Biochemist: Which surface of the target, a flavodoxin-like domain-containing protein from Dikarya, does this nanobody cover?

The target sequence is MSIFRLVTVNTTPERAKRLIGRVAEGVKDRYTIVHAANADNIDDVKPTLEREQPDVLFTASMWTPEQAQEIVTIAKQTVPGIKTFSIPYGLHNERGPDAIVEFITENLPNILGPGTRSGL

The starting nanobody is QVQLQESGGGLVQPGGSLRLSCAASGRTSGIFSMSWFRQAPGKEREFVAVAFVSDGGTFYADSVQGRFTVSRDDAKNTVYLQMNSLKPEDTAVYYCAILAPDSSGSFEYYWGQGTQVTVSA

Structure prediction before any mutation:
């Protein structure tokens, strides 16, 4: 069984909590997802990752690709082996929050592997 | 592992048009979005446009809305930027970026080397 701890980088912590909660509920048959923390800004990324040592870092859709790349660079320097998942810039503006949940859910196997249902 | 090459830049008069191309090669499976950014001398790199692969949706910066059109050729893994009604303030190096998975499954951005667009009287 695999428990995956993740950190979000999102200027709106409440939105991050809601979106990750929806993802976790939607995939609970295959993955156990723990939303360990949210970093509210780029300066908080390093200390948050040092504390939480997560498996995956998500950069939210409000970050430009350049900002997302800066965050990813910090993450890989802070937690060697961390996997990163940048939410596409512009996706929320174009399709709203449901598209973000769908994007994460569809691509989790690429990041986490095929998964195994708990209690099988 | 993915390689990006922009082309189509050049010198053009105000009001003119150019079409930029960005071809992706190498490991191109799973590309989610293809985007254009630009950087004018002394400025930060700024977003121009994005095309999403799955639904064909697009999104534009306000400064180019109605003048620029992003499109894709799926068979060639190529994104285009049609730039019409060009203005001197559009002068910049234009960069292509894609969001795609790496070998570990992480979704990250990959950048091209840029192509210069110069709009001058």
């Amino acid at each position: 069984m695999s428990i995956f701890r993740l950190v979000t980088v999102n200027t709106t912590p409440e939105r991050a909590k809601r979106l990750i909660g929806r993802v976790a509920e939607g995939v609970k048959d295959r993955y156990t997802i723990v939303h360990a923390a949210n970093a509210d800004n780029i300066d908080d990324v390093k200390p948050t990752l040092e504390r939480e040592q997560p498996d995956v870092l998500f950069t939210a859709s409000m970050w430009t690709p350049e900002q997302a790349q800066e965050i990813v660079t910090i993450a890989k320097q802070t937690v060697p082996g961390i996997k990163t998942f940048s939410i596409p810039y512009g996706l929320h503006n174009e399709r709203g929050p449901d598209a973000i949940v769908e994007f994460i859910t569809e691509n989790l196997p690429n990041i986490l592997g095929p998964g195994t249902r708990s209690g099988l | 592992q993915v390689q990006l090459q922009e082309s189509g830049g050049g010198l053009v008069q105000p009001g003119g048009s150019l079409r930029l191309s960005c071809a992706a090669s190498g490991r191109t499976s799973g590309i989610f979005s293809m985007s254009w950014f630009r950087q004018a001398p002394g400025k930060e790199r700024e977003f121009v446009a994005v095309a999403f692969v799955s639904d064909g949706g697009t999104f534009y910066a306000d400064s180019v809305q109605g003048r620029f059109t992003v499109s894709r050729d799926d068979a060639k893994n190529t994104v285009y930027l049609q730039m019409n009604s060009l203005k001197p303030e559009d002068t910049a190096v234009y960069y292509c970026a894609i969001l795609a998975p790496d070998s570990s499954g992480s979704f990250e951005y990959y950048w091209g080397q840029g192509t210069q667009v110069t709009v001058s009287a």

Structural biologist: It covers an exposed strand around target Thr84 to Ser86, the loop that follows, and the flanking helices. Numbering is sequential along each chain rather than by an antibody scheme. Every structure and binding effect we discuss is a model's prediction, not an experimental finding.

Biochemist: In CDR3, Phe107 pairs its backbone with target Thr84 and Ser86 and contacts Phe85, Phe103 and Asn107. Binder Glu108 touches target Val72, hydrogen-bonds to Thr84 and forms a salt bridge with Lys76. What consequence does F107E/E108D have for binding?

Structural biologist: Predicted binding becomes much weaker, and the variant cannot be placed reliably. A charge facing aromatic rings and a shorter reach toward target Lys76 may both hurt. The starting design remains our baseline.

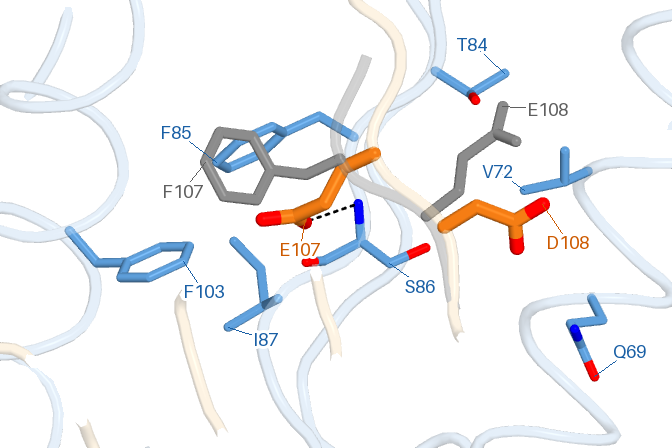
F107E/E108D near target Val72, Thr84, Phe85 and Phe103, with old side chains gray, new ones orange and target residues blue. Dashes in these pictures mark polar contacts in a single prediction; the description keeps to bonds found in a majority of the models.

Biochemist: Ser33 in CDR1 grazes target Pro88, while Ser106 in CDR3 touches target Thr84 and hydrogen-bonds to its backbone. Is S33A/S106N affinity-enhancing, affinity-reducing or neutral?

Structural biologist: Neutral, by prediction, so neither replacement is kept. Ala33 has no lasting contact and Asn106 retains the backbone bond, so apparently little of importance changes.

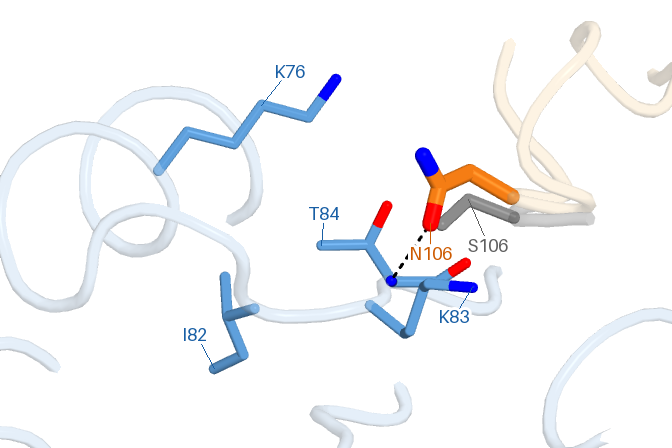
S106N beside target Lys83 and Thr84.

Biochemist: Leu99 in CDR3 rests against target Pro88, and binder Ser106 still bonds to target Thr84. With L99V/S106N, would the complex be more or less stable?

Structural biologist: More stable in the model, and this becomes the baseline. Val99 and Asn106 keep those partners, and binder Ser33 now settles against target Pro88. The smaller valine may allow a closer fit, though it is never tried alone.

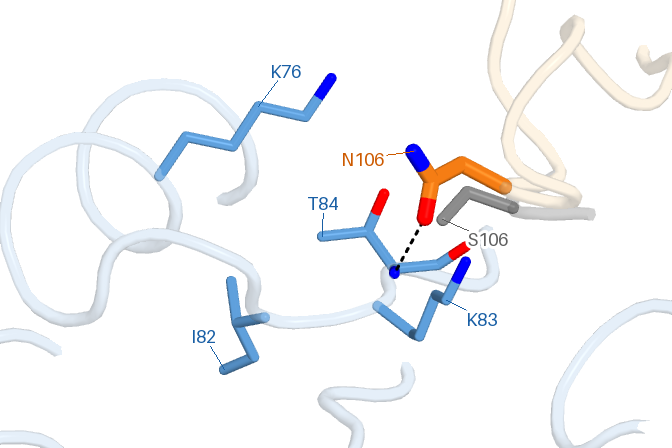
S106N with target Lys76, Ile82, Lys83 and Thr84.

Biochemist: Binder Phe107 lies along the target strand, with Glu108 bonding to target Lys76 and Thr84. Can F107L/E108V out-bind the baseline?

Structural biologist: No, it is predicted to fall far short and is dropped. No dependable arrangement emerges. Leucine probably covers less surface than the ring, and valine cannot supply glutamate's polar bonds.

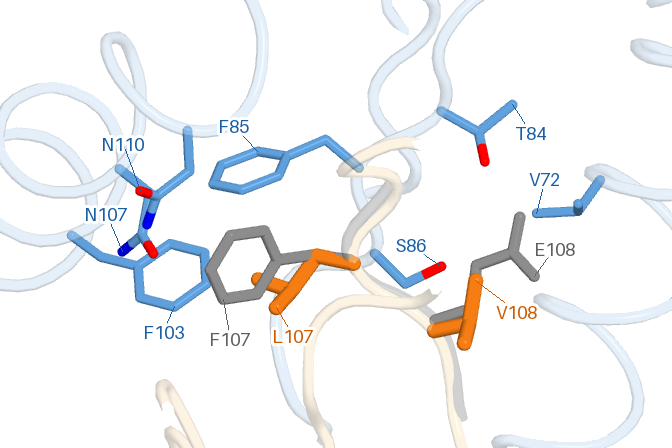
F107L/E108V near target Val72, Thr84, Phe85 and Phe103.

Biochemist: Phe32 in CDR1 meets target Pro88, Leu91 and Phe103, while Gly57 in CDR2 brushes target Glu94. What does F32G/G57I do to binding?

Structural biologist: Computed binding becomes weaker, so the baseline stands. Gly32 only skims target Phe103, and Ile57 finds no regular partner. Lost cover over the hydrophobic patch is a plausible cause.

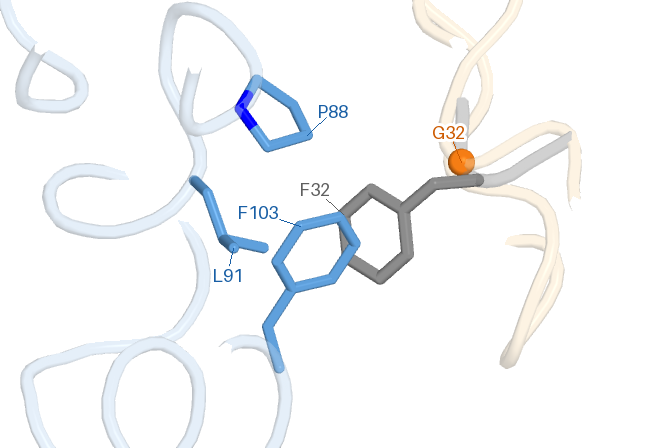
F32G facing target Pro88, Leu91 and Phe103.

Biochemist: Tyr109 in CDR3 contacts target Pro65, Ala68 and Ser86 and hydrogen-bonds with Gln69 and the Tyr89 backbone. How would you classify F107G/Y109R, which also replaces the ring against target Phe85?

Structural biologist: Strongly affinity-reducing in the prediction, and it is discarded. Its position on the target is uncertain, but removing both rings probably strips much of CDR3's packing surface.

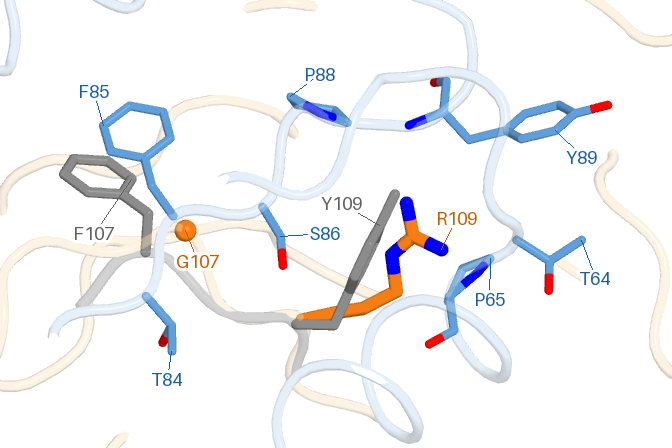
F107G/Y109R laid onto the earlier design's pose, near target Pro65, Phe85, Ser86 and Tyr89.

Biochemist: Binder Phe32 covers that hydrophobic patch. In CDR3, the Ser104 backbone bonds to target Lys83, and Gly105 skims target Asn110 and Ile111. Would F32S/S104T/G105F make the complex more or less stable?

Structural biologist: Less stable as modelled, so nothing carries forward. Thr104 keeps the bond and Phe105 reaches target Asn110, but Ser32 retains only target Phe103. The added contact seemingly fails to offset a small, polar residue at the patch.

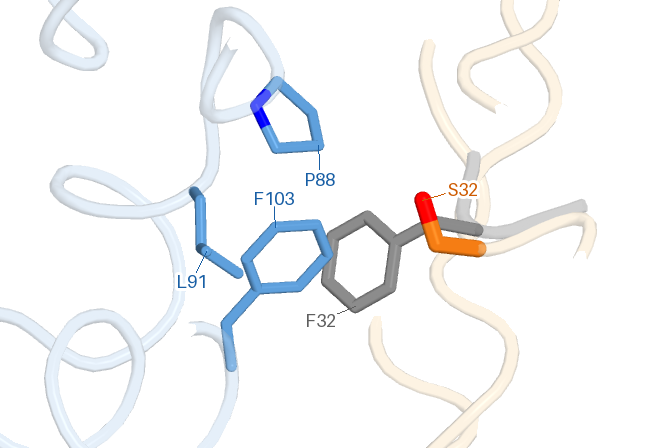
F32S beside target Pro88, Leu91 and Phe103.

Biochemist: F32I/P101G replaces the same ring, plus a CDR3 proline with no persistent target contact. Can it out-bind the baseline?

Structural biologist: Yes, it is predicted to, and both replacements stay. Ile32 contacts target Phe85, Pro88 and Phe103, while binder Phe107 gives up target Phe103 and Asn107. Isoleucine may fit the patch better, or glycine may relax the loop; their effects cannot be separated.

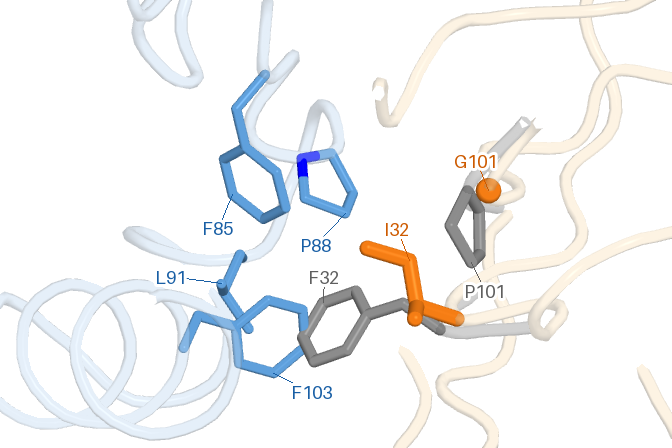
F32I/P101G with target Phe85, Pro88, Leu91 and Phe103.

Biochemist: In CDR1, Gly30 has no regular partner and Ser33 meets target Pro88. Phe52 in CDR2 lies across target Pro88, Gly90, Leu91 and Glu94. What consequence does G30S/S33A/F52L have?

Structural biologist: Predicted binding becomes stronger, giving a new baseline. Ser30 stays unengaged, Ala33 keeps target Pro88, and Leu52 meets target Phe103. Binder Ser54 gains a hydrogen bond to target Glu106, and binder Ile32 trades target Pro88 for Asn107. Binder Asp55 loses its salt bridge with target Arg95 but escapes the like-charged Glu94. The smaller leucine may let CDR2 resettle toward the helix.

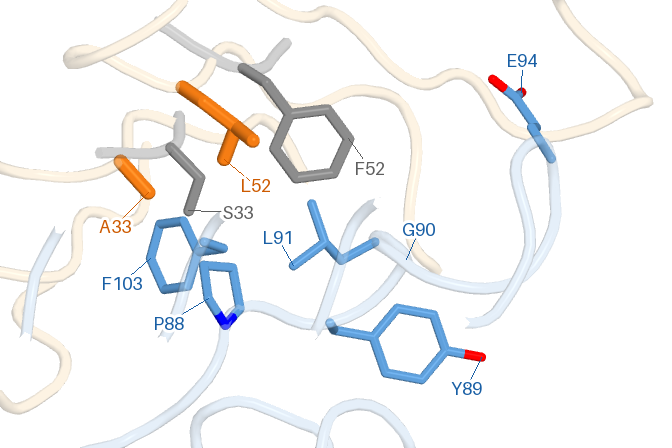
F52L and S33A near target Pro88, Leu91, Glu94 and Phe103.

Biochemist: Binder Ile32 now touches target Phe85, Phe103 and Asn107, with Leu52 and Ser54 making those new helix contacts. How do you classify I32Y/L52F/S54G?

Structural biologist: Strongly affinity-reducing, by prediction, so the baseline holds. Tyr32 meets target Pro88 and Phe103, Phe52 meets target Leu91, and Gly54 loses the bond to target Glu106. Bulkier rings and the missing hydroxyl may together undo the fit against the helix.

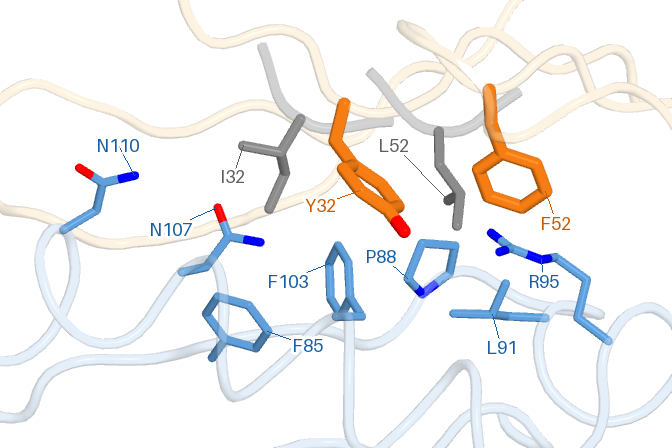
I32Y and L52F among target Phe85, Pro88, Leu91 and Phe103.

Biochemist: Binder Ala33 sits against target Pro88, and the strand-pairing Phe107 now contacts target Phe85, Asn110 and Ile111. With A33L/F107R, is the complex more or less stable?

Structural biologist: Much less stable in the model, with no trustworthy placement, and the variant is set aside. Arginine probably suits that largely nonpolar site poorly, and leucine may crowd the proline.

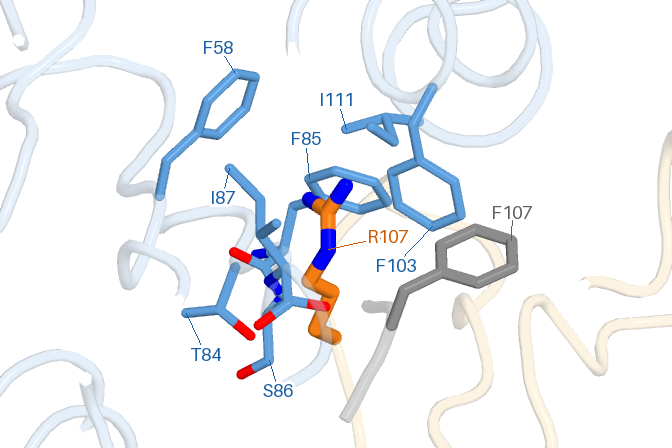
F107R laid onto the earlier design's pose, near target Phe85, Phe103 and Ile111.

Biochemist: Asp55 in CDR2 lies near the like-charged target Glu102, and binder Phe107 has the same partners as before. Can D55F/F107V out-bind the baseline?

Structural biologist: No, its computed binding falls far short, and it is not kept. Phe55 contacts target Leu91, Glu102 and Phe103, and its backbone bonds to Arg95. Val107 keeps the strand pairing and target Phe85 but loses Asn110 and Ile111, while binder Ile32 loses target Phe85 and Asn107. Backbone pairing appears to need the packing around it.

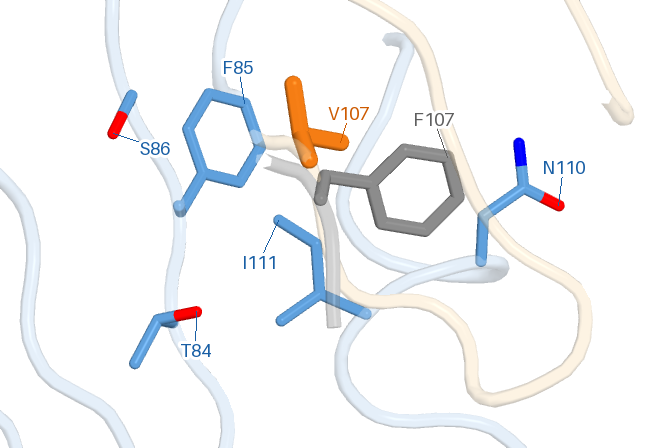
F107V beside target Phe85, Asn110 and Ile111.

Biochemist: In CDR3, Ala97 grazes target Pro65, and Gly105 brushes target Lys83, Asn110 and Ile111. How does A97V/G105S affect binding?

Structural biologist: Binding is predicted to strengthen, and this becomes the baseline. Val97 rests against target Pro65, while Ser105 makes only glancing contacts. Binder Ala33 gains target Phe103, and binder Asn106 adds a hydrogen bond to target Thr84. Valine may fill a gap, and serine may steady the loop.

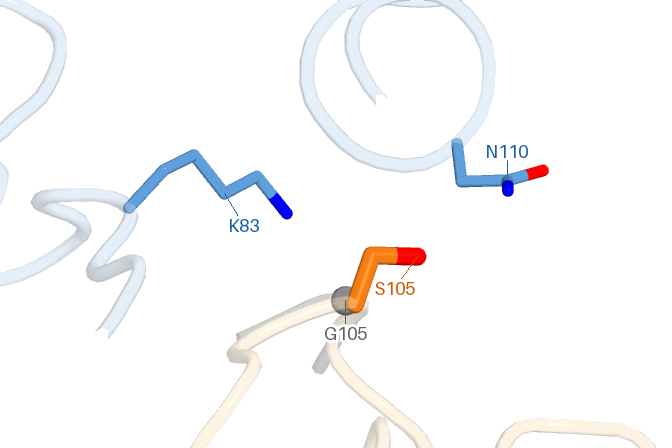
G105S near target Lys83 and Asn110.

Biochemist: Binder Ile32 and Phe107 share target Phe85, while binder Glu108 engages target Val72, Lys76 and Thr84. How would you classify I32L/F107L/E108V?

Structural biologist: Strongly affinity-reducing as computed, leaving the baseline unchanged. Leu32 keeps target Phe103 and Asn107 but loses Phe85. Leu107 retains the pairing and target Phe85 and Ile111, but not Asn110. Val108 merely grazes target Val72 and Thr84. Lost polar bonds and looser packing probably both contribute.

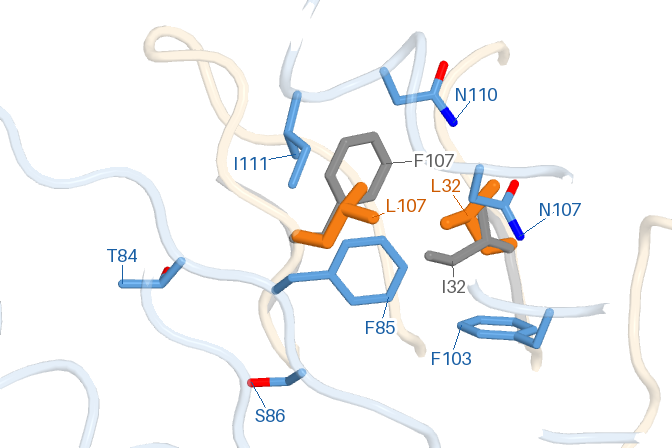
F107L and I32L among target Phe85, Phe103, Asn107 and Ile111.

Biochemist: Binder Leu52 touches target Leu91 and Phe103, and Asp55 remains near target Glu102. Binder Tyr109 contacts target Pro65, Ala68 and Ser86 and bonds to the Tyr89 backbone. Would L52S/D55S/Y109H leave the complex more or less stable?

Structural biologist: Far less stable, according to the prediction, and it is rejected. Its contacts cannot be assigned reliably. Ser52 offers little nonpolar surface and histidine lacks tyrosine's reach, which likely outweighs any relief of charge repulsion.

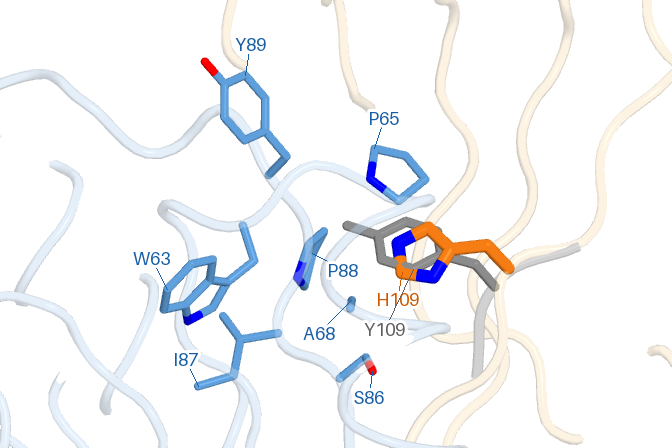
Y109H laid onto the earlier design's pose, near target Pro65, Ala68, Ser86 and Tyr89.

Biochemist: Which design is best overall?

Structural biologist: The one carrying G30S/F32I/S33A/F52L/A97V/L99V/P101G/G105S/S106N. It is predicted to bind far better than the start, with a confidently modelled interface.

Its sequence is QVQLQESGGGLVQPGGSLRLSCAASGRTSSIIAMSWFRQAPGKEREFVAVALVSDGGTFYADSVQGRFTVSRDDAKNTVYLQMNSLKPEDTAVYYCVIVAGDSSSNFEYYWGQGTQVTVSA

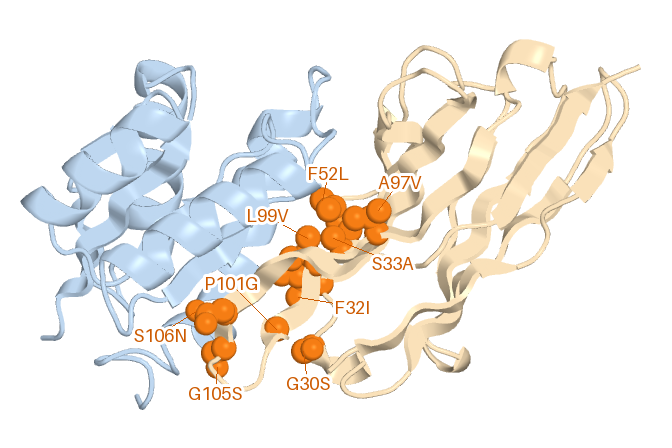
The whole final complex, with the target pale blue, the binder pale orange and side chains that differ from the start as orange spheres.

Biochemist: So what does this target want from a binder?

Structural biologist: The predictions favor a CDR3 that pairs with the target strand at Thr84 and Ser86. They favor phenylalanine at binder position 107 against target Phe85, glutamate at 108 reaching target Lys76, and tyrosine at 109 spanning target Pro65 to the Tyr89 backbone.

Around that core, they favor aliphatic side chains: binder Ile32, Ala33 and Leu52 around target Phe103, and binder Val97 on target Pro65. Binder Ser54 and Asn106 provide polar neighbors for target Glu106 and Thr84. They disfavor charged or smaller residues at binder position 107, shortening Glu108, replacing Tyr109, and glycine or serine at 32. Because the replacements come in groups, each single-position preference remains an inference.